Side-chain replacements in a minibinder against an Erysipelotrichaceae alpha/beta hydrolase

The site on this alpha/beta hydrolase from Erysipelotrichaceae posed a problem of mixed chemistry. Leucine, phenylalanine and methionine side chains lay among aspartates, glutamates and arginines, so a binder had to cover a nonpolar surface while accommodating charged groups that are costly to remove from water. All structures and binding effects described here were computed, not measured.

Target sequence: MAFIHVNGVDLYYEVHGMGSPLVMLHGNGEDHTTFDTLCAALQDRFQVYLFDTRGHGQSTPVREYHYSDMAQDMTEALFQLFEEPVNLLGFSDGGIIALFLAIWYPQLVRRMILCGANYYPGGIKEEGRREMREEYERSGNPLMTLMLEEPLLTQADLSRVQCPTCVLAGQYDIIEEAHTREMAACIPDSHLFILDHEDHTSYVAGNDMLAGLCDEFFEVRR

Starting binder sequence: MALTEDDREDDEYVIAYLIRRGFDEDRARELVAEYREENPEPGVPVFVIVFQVYYNAYRSGRGPR

Predicted complex (target, then binder):
Amino acid sequence: MAFIHVNGVDLYYEVHGMGSPLVMLHGNGEDHTTFDTLCAALQDRFQVYLFDTRGHGQSTPVREYHYSDMAQDMTEALFQLFEEPVNLLGFSDGGIIALFLAIWYPQLVRRMILCGANYYPGGIKEEGRREMREEYERSGNPLMTLMLEEPLLTQADLSRVQCPTCVLAGQYDIIEEAHTREMAACIPDSHLFILDHEDHTSYVAGNDMLAGLCDEFFEVRR
Amino acid sequence: MALTEDDREDDEYVIAYLIRRGFDEDRARELVAEYREENPEPGVPVFVIVFQVYYNAYRSGRGPR
Repeated sequence: MAFIHVNGVDLYYEVHGMGSPLVMLHGNGEDHTTFDTLCAALQDRFQVYLFDTRGHGQSTPVREYHYSDMAQDMTEALFQLFEEPVNLLGFSDGGIIALFLAIWYPQLVRRMILCGANYYPGGIKEEGRREMREEYERSGNPLMTLMLEEPLLTQADLSRVQCPTCVLAGQYDIIEEAHTREMAACIPDSHLFILDHEDHTSYVAGNDMLAGLCDEFFEVRR
Repeated sequence: MALTEDDREDDEYVIAYLIRRGFDEDRARELVAEYREENPEPGVPVFVIVFQVYYNAYRSGRGPR
């Protein structure tokens, strides 16, 4: 376990295993433990970095959350920890953070896998947005307003992604399938996977379904 | 469209990958054969094949354990 001081916050992270660096970013309201099972399946071949993003797990809370600040946190963390571009796996909010890195800091990202990410709030199904509004009304949780108001990336922004990218979503995801397909279409070097029978979390949290993809897509076989 | 020699070599690679991940060889061969019956297109990248086969095994309870 370790902490890294970046952009005015302390981020908790764990490093597991040896091999090529692989950074994993969890979704809204989660923490690094989302990836415990996947990490265990990969750590004999990858050096896996599991972060808690600002306001999550053991990392510094703040009163307002913006994906640009979360991306700046990771920019500073990656510059401190690595001399070369790294592989990223981002789930939900973590996928949005990965998009920001790949768009504005392409020198930091070697390849990325995006799971259930959106590039615009309207990409979340109306039912999901309604539930987020209701949760905010009940609890005042600023992470709900984050998802309702951000990100505000454009198709032109997506076209700037330079790295090879896998774009994933479940068939029954909270992200509109057309939105996911549009995202993949805009990213120049992308591979799209719509996973039959999966919802937003079912292929990520608490399992190693993505291990084979990580092995073969992130393989650094020169 | 018909599968090529490169596709057959890629299939053997995927089978070997699954064996390294703890799959029984007969099961690994069955899973790759099923993938090809359902997805007969040639020239699919290996990482796509591995992901789809591994995912299908997981969903059907035919994983390495």

The binder had 65 residues, so higher numbers belong to the target, and lower-numbered target residues are identified as such. In the starting model, binder helix 3 laid Phe47 against His191, Phe193, Leu213, Glu216 and Phe217, and Phe51 against Leu168, Phe193, Leu195, Leu210 and Leu213. Tyr54, Tyr55 and Tyr58 gathered around Met209, while Arg59 paired with Glu198. From helix 1, Tyr13 and Tyr17 reached Glu216 and Asp215. Each variant was made from, and compared with, the best design so far, called the parent.

Y13V+Y17W, in helix 1, was far inferior by the score. Tyr13 had hydrogen-bonded to Glu216 and Tyr17 to Asp215, and the variant could not be placed reliably on the target. Removing both hydroxyls from these carboxylates was a plausible cause, although the replacements were not tested separately.

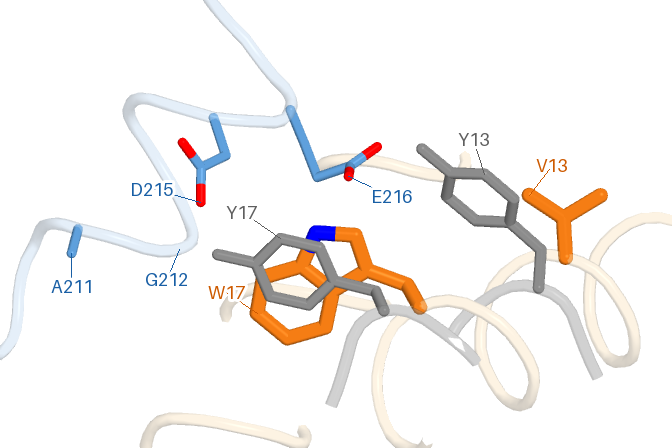
Y13V+Y17W near target Gly212, Asp215 and Glu216, with old side chains in gray, new ones in orange and target residues in blue. Here and below, any dashes link polar atoms that lie close in one sampled model; only those that persist from model to model count as bonds in the text.

F47L+F51Y, in helix 3, was inferior by the score. The two phenylalanines had covered the nonpolar patch around Phe193 and Leu213, and no dependable arrangement emerged for their successors. A hydroxyl at position 51 may have been costly to bury among leucines, but the pair left this unresolved.

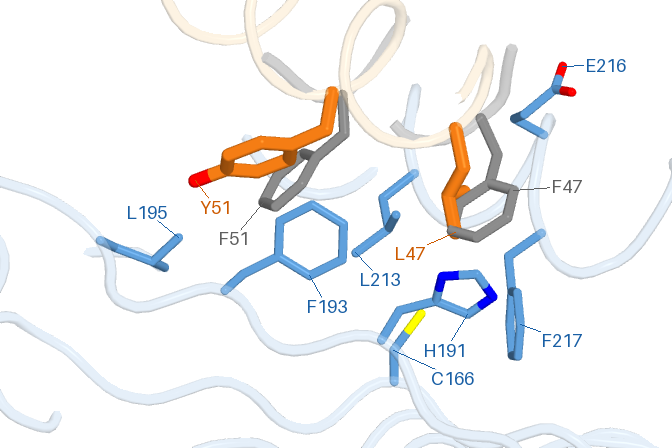
F47L+F51Y with target His191, Phe193, Leu195, Leu213 and Phe217.

F47Y+F51S also proved inferior by the score, and its binding geometry was uncertain. Both replacements brought hydroxyls to a largely hydrophobic surface, and serine was probably too small to fill the space that Phe51 had occupied.

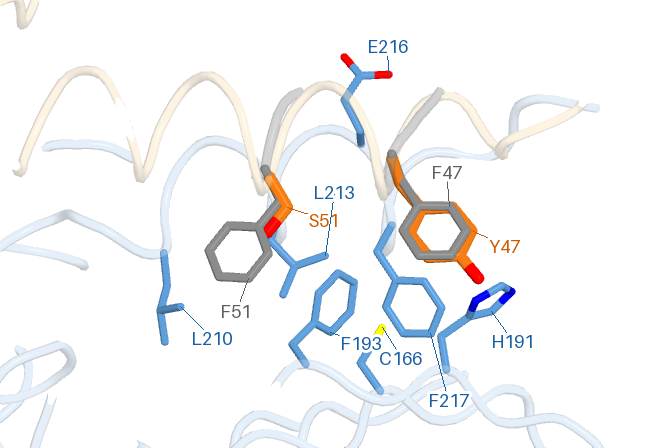
F47Y+F51S with target Phe193, Leu210, Leu213 and Phe217.

P45E+Y58I was superior by the score and became the parent. In the binder loop, Pro45 had lacked a consistent partner, whereas Glu45 hydrogen-bonded to His191. On helix 3, Ile58 kept the tyrosine's contact with Met209 but not with Asn207. Nearby, Tyr54 gained a hydrogen bond to Asp208 and packing against Asp208 and Gly212, while Phe51 left Leu168 and Tyr55 lost its bond to the Asp196 backbone. The new interactions may have outweighed these losses, though neither replacement could be credited alone.

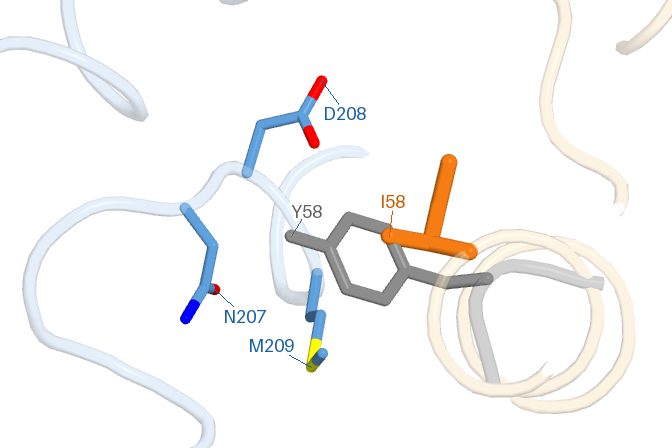
Y58I beside target Asn207, Asp208 and Met209.

By the score, R21V+R59Q was far inferior. In the parent, Arg21 of helix 1 formed a salt bridge with Asp215 and bonded to the backbone of target Ala41, despite lying near the positive charge of target Arg45. Valine only grazed this region. Gln59 exchanged the arginine's packing on Met209 for a hydrogen bond to Glu198, and Tyr54 lost hold of Asp208. Any relief of charge repulsion apparently failed to repay the lost interactions.

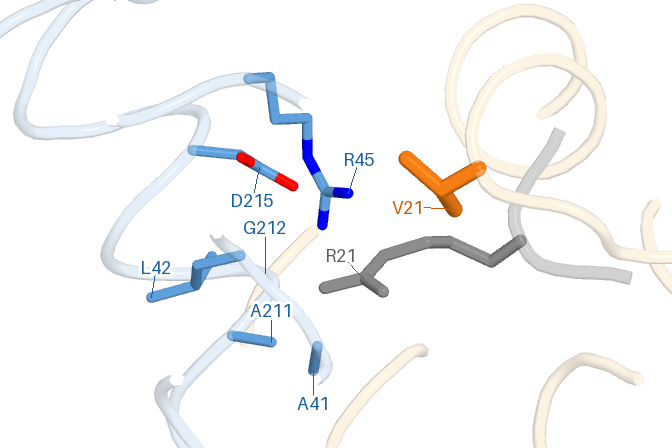
R21V near target Ala41, Arg45 and Asp215.

F51M+Y54F was far inferior by the score and yielded no trustworthy model of the complex. A flexible chain replaced the ring lying against Phe193 and the target leucines, and position 54 lost the hydroxyl that had bonded to Asp208. Either change could have been responsible.

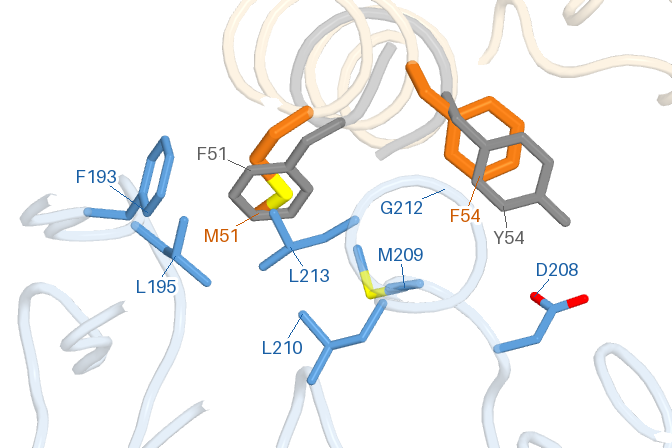
F51M+Y54F with target Phe193, Leu195, Asp208 and Leu213.

Y55F+I58S was superior by the score, and both replacements were carried forward. Phe55 gave up the tyrosine's hydrogen bond to Glu198 but still lay against Leu195, Glu198 and Met209, and it now reached Tyr203 and Leu210. Ser58 retained the Met209 contact and added a hydrogen bond to Asp208, which isoleucine could not offer. Elsewhere, Arg59 bonded to the Asp196 backbone and Phe47 regained contact with Phe193. The pair seemed to match the local chemistry, with a plain ring toward nonpolar groups and a small hydroxyl toward the carboxylate.

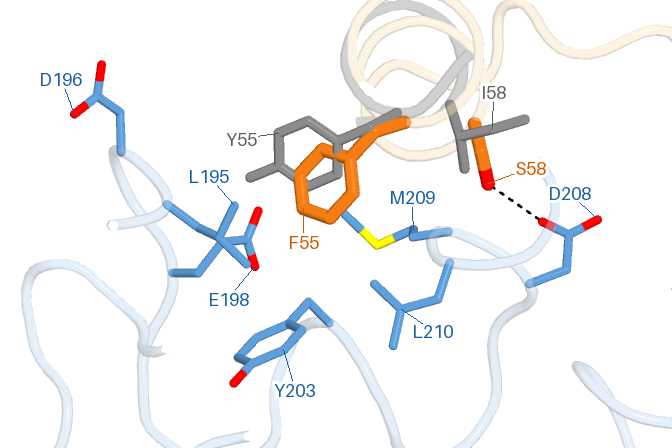
Y55F+I58S with target Leu195, Glu198, Tyr203, Asp208 and Met209.

The variant F47Y+R59K was far inferior by the score. Tyr47 stayed on Leu213, Glu216 and Phe217 but lost His191 and Phe193, whereas Lys59 reproduced the arginine's contacts with Asp196, Glu198 and Met209. Binder Arg20 also approached the like-charged target Arg45. These changes cast more suspicion on the tyrosine, without clearing the lysine.

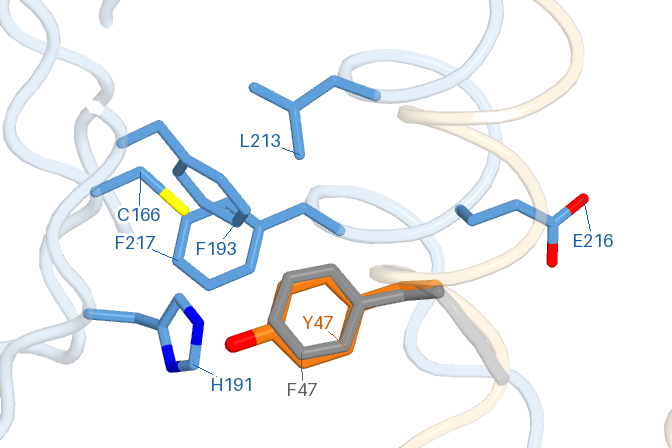
F47Y among target His191, Phe193, Leu213 and Phe217.

Y13E+F51L was far inferior by the score, with no reliable placement of the binder. Glutamate put a negative charge where Tyr13 had bonded to Glu216, and leucine offered less surface than Phe51 to the hydrophobic patch. Repulsion and poorer filling may both have contributed.

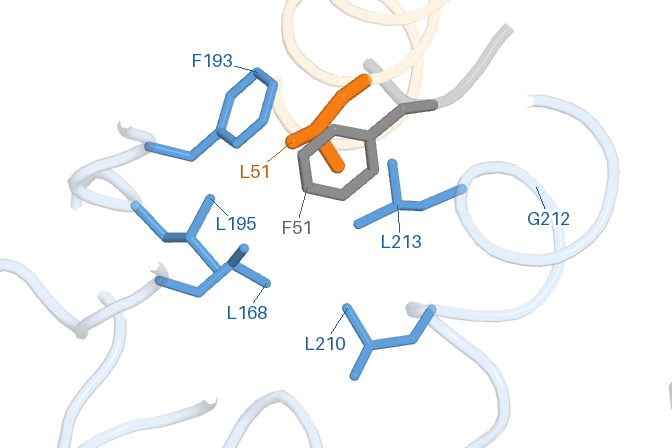
F51L among target Leu168, Phe193, Leu195, Leu210 and Leu213.

The single replacement Y54E was inferior by the score. Tyr54 had lain across Ala211 and Gly212 while bonding to Asp208, but Glu54 merely brushed Gly212. The salt bridge from Arg21 to Asp215 also disappeared. A ring probably suited the shallow surface left by the small target residues, whereas a carboxylate would be expected to repel Asp208.

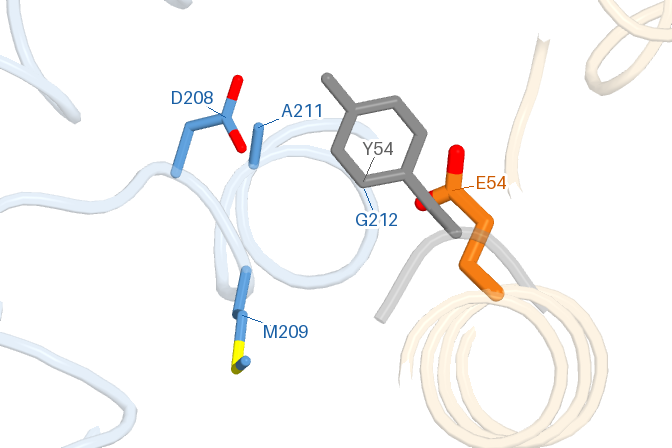
Y54E beside target Asp208, Ala211 and Gly212.

E45D+F55W came out far inferior by the score, and its contacts could not be assigned with confidence. Binder Glu45 had made only marginal contact with His191 in this parent, while Phe55 was surrounded by residues including Leu195, Tyr203 and Met209. Crowding by the larger indole was therefore the likelier, though unproven, explanation.

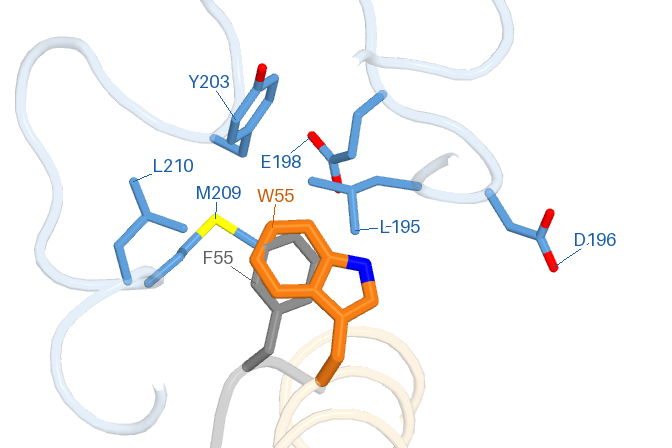
F55W among target Leu195, Glu198, Tyr203 and Met209.

With E45P+S58F, the design was far inferior by the score. The restored proline found no lasting partner, and Phe58 rested on Asp208 and Met209 without the serine's hydrogen bond. Arg21 lost its salt bridge, and Phe47 withdrew from Phe193 and Leu213. Covering a carboxylate with a nonpolar ring may have been part of the cost.

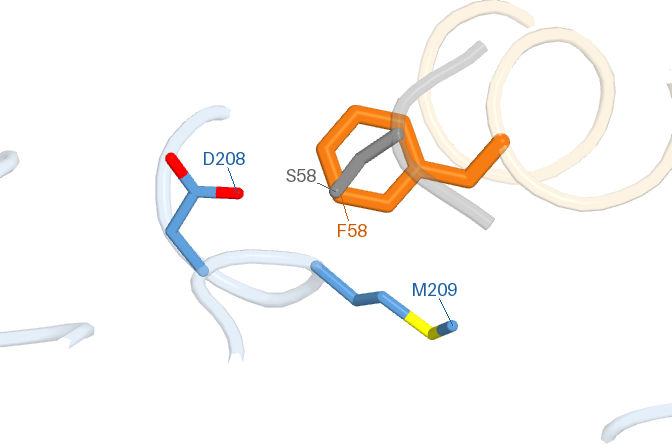
S58F beside target Asp208 and Met209.

F47V was about equivalent by the score, and the parent was retained. Of the phenylalanine's broad contacts, valine kept only that with Glu216. The contacts did not explain this tolerance, which suggested that an aromatic ring was dispensable at position 47.

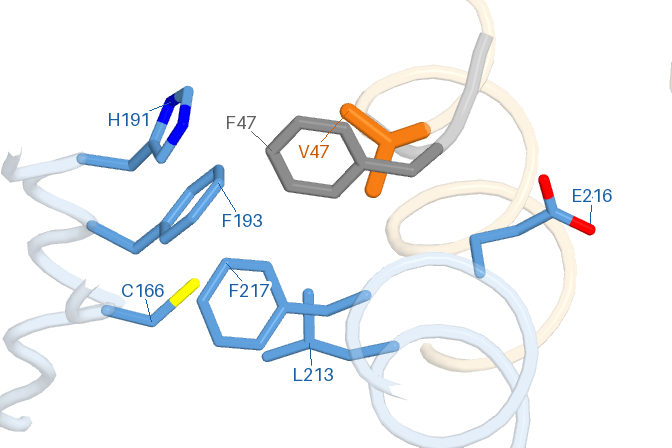
F47V with target His191, Phe193, Leu213, Glu216 and Phe217.

V46L+V50L, in helix 3, was far inferior by the score. Position 46 remained at the fringe of the interface, and Leu50 met Gly212 and Glu216 just as valine had. However, Arg21 lost its bonds to target Ala41 and Asp215, and Tyr54 its bond to Asp208. The added bulk may have held the binder away from these polar partners.

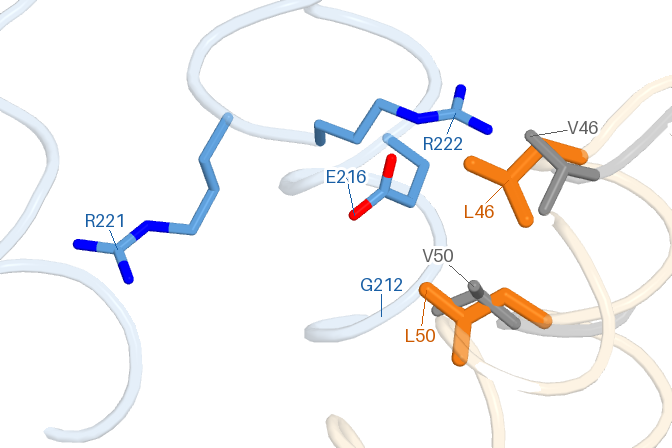
V46L+V50L near target Gly212, Glu216, Arg221 and Arg222.

S58F on its own was far inferior by the score. The ring kept contact with Met209, but both Ser58 and Tyr54 had bonded to Asp208 in the parent, and both bonds were lost. This replacement thus sufficed for a large penalty without E45P, consistent with a preference for a small hydrogen-bond donor beside this target loop.

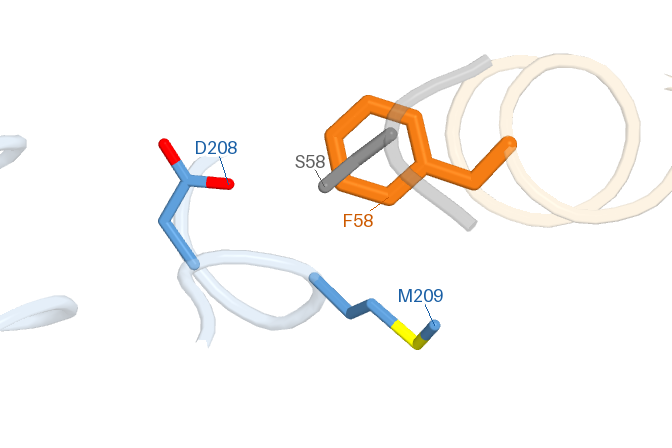
S58F with target Asp208 and Met209.

By the score, R59M was far inferior. Methionine preserved the packing on Met209 but could form neither the salt bridge with Glu198 nor the hydrogen bond to the Asp196 backbone. The distant pairing of Arg21 with Asp215 was lost as well. The value of Arg59 therefore appeared to lie mainly in its charged end.

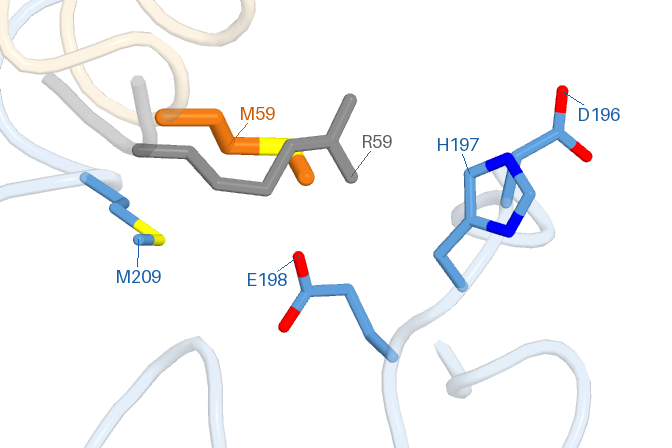
R59M near target Asp196, Glu198 and Met209.

F47L was superior by the score and became the parent. Leu47 kept the contacts with His191, Leu213, Glu216 and Phe217, giving up only Phe193. In helix 1, Arg20 and Arg21 gained hydrogen bonds to the backbones of Arg221 and Arg222, respectively, although Arg21 released target Ala41 and Phe55 left Leu210. Leucine may have supplied reach that valine lacked while letting the binder settle differently than the ring did. The result also pointed to F51Y as the likely liability in F47L+F51Y, although that variant had a different parent.

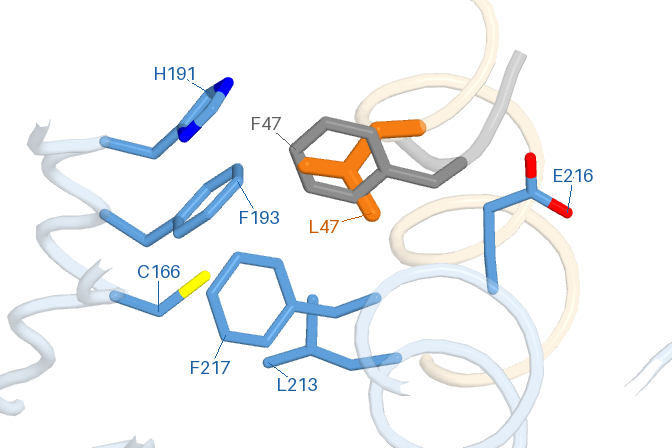
F47L among target His191, Phe193, Leu213, Glu216 and Phe217.

Y13D+Y54E was far inferior by the score and gave no well-defined complex. Tyr13 had bonded to Glu216 and Arg221, and Tyr54 to Asp208. Each replacement removed a ring and introduced a carboxylate near an acidic target residue, presumably trading attraction for repulsion.

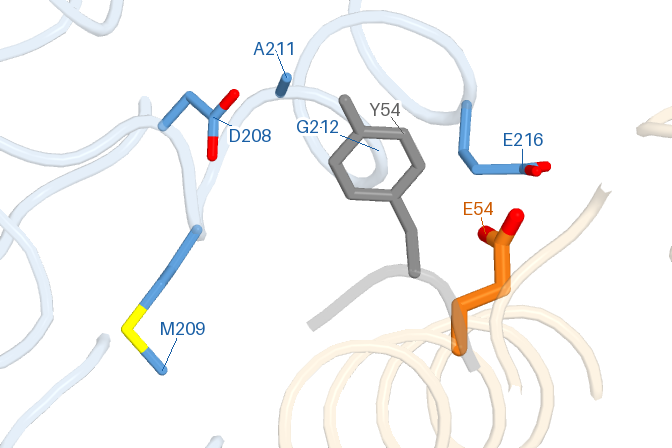
Y54E with target Asp208, Ala211, Gly212 and Glu216.

The best design overall was P45E+F47L+Y55F+Y58S. It was far superior to the starting binder by the score, and its interface was predicted with confidence.

Final binder sequence: MALTEDDREDDEYVIAYLIRRGFDEDRARELVAEYREENPEPGVEVLVIVFQVYFNASRSGRGPR

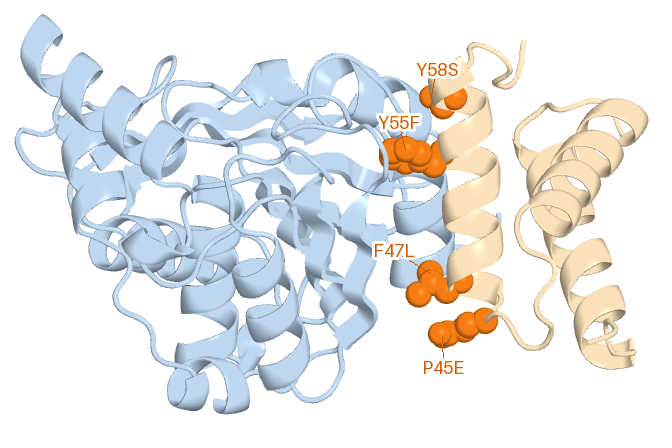
The whole final complex, with the target in pale blue, the binder in pale orange and side chains that differ from the start as orange spheres.

Taken together, the predictions favored a nonpolar center on binder helix 3. This comprised Phe51 against Phe193 and the surrounding leucines, Phe55 between Leu195 and Met209, and leucine in preference to phenylalanine or valine at position 47. Compact valines remained at position 48, against Phe193, and at position 50, against Gly212 and Glu216. Around this center, the predictions favored hydrogen-bond donors and positive charges facing the target's acidic residues: Tyr54 and Ser58 for Asp208, Arg59 for Glu198, Tyr13 for Glu216, and Tyr17 and Arg21 for Asp215. Binder Glu45 could bond to His191, although its contribution was never isolated.

Single replacements argued against an acid at position 54, a bulky nonpolar ring at 58 and a neutral hydrophobic chain at 59. Paired replacements suggested, less directly, that predicted binding suffered from replacing Phe51, placing tyrosine at 47, enlarging positions 46, 50 or 55, or stripping helix 1 of its tyrosines or Arg21.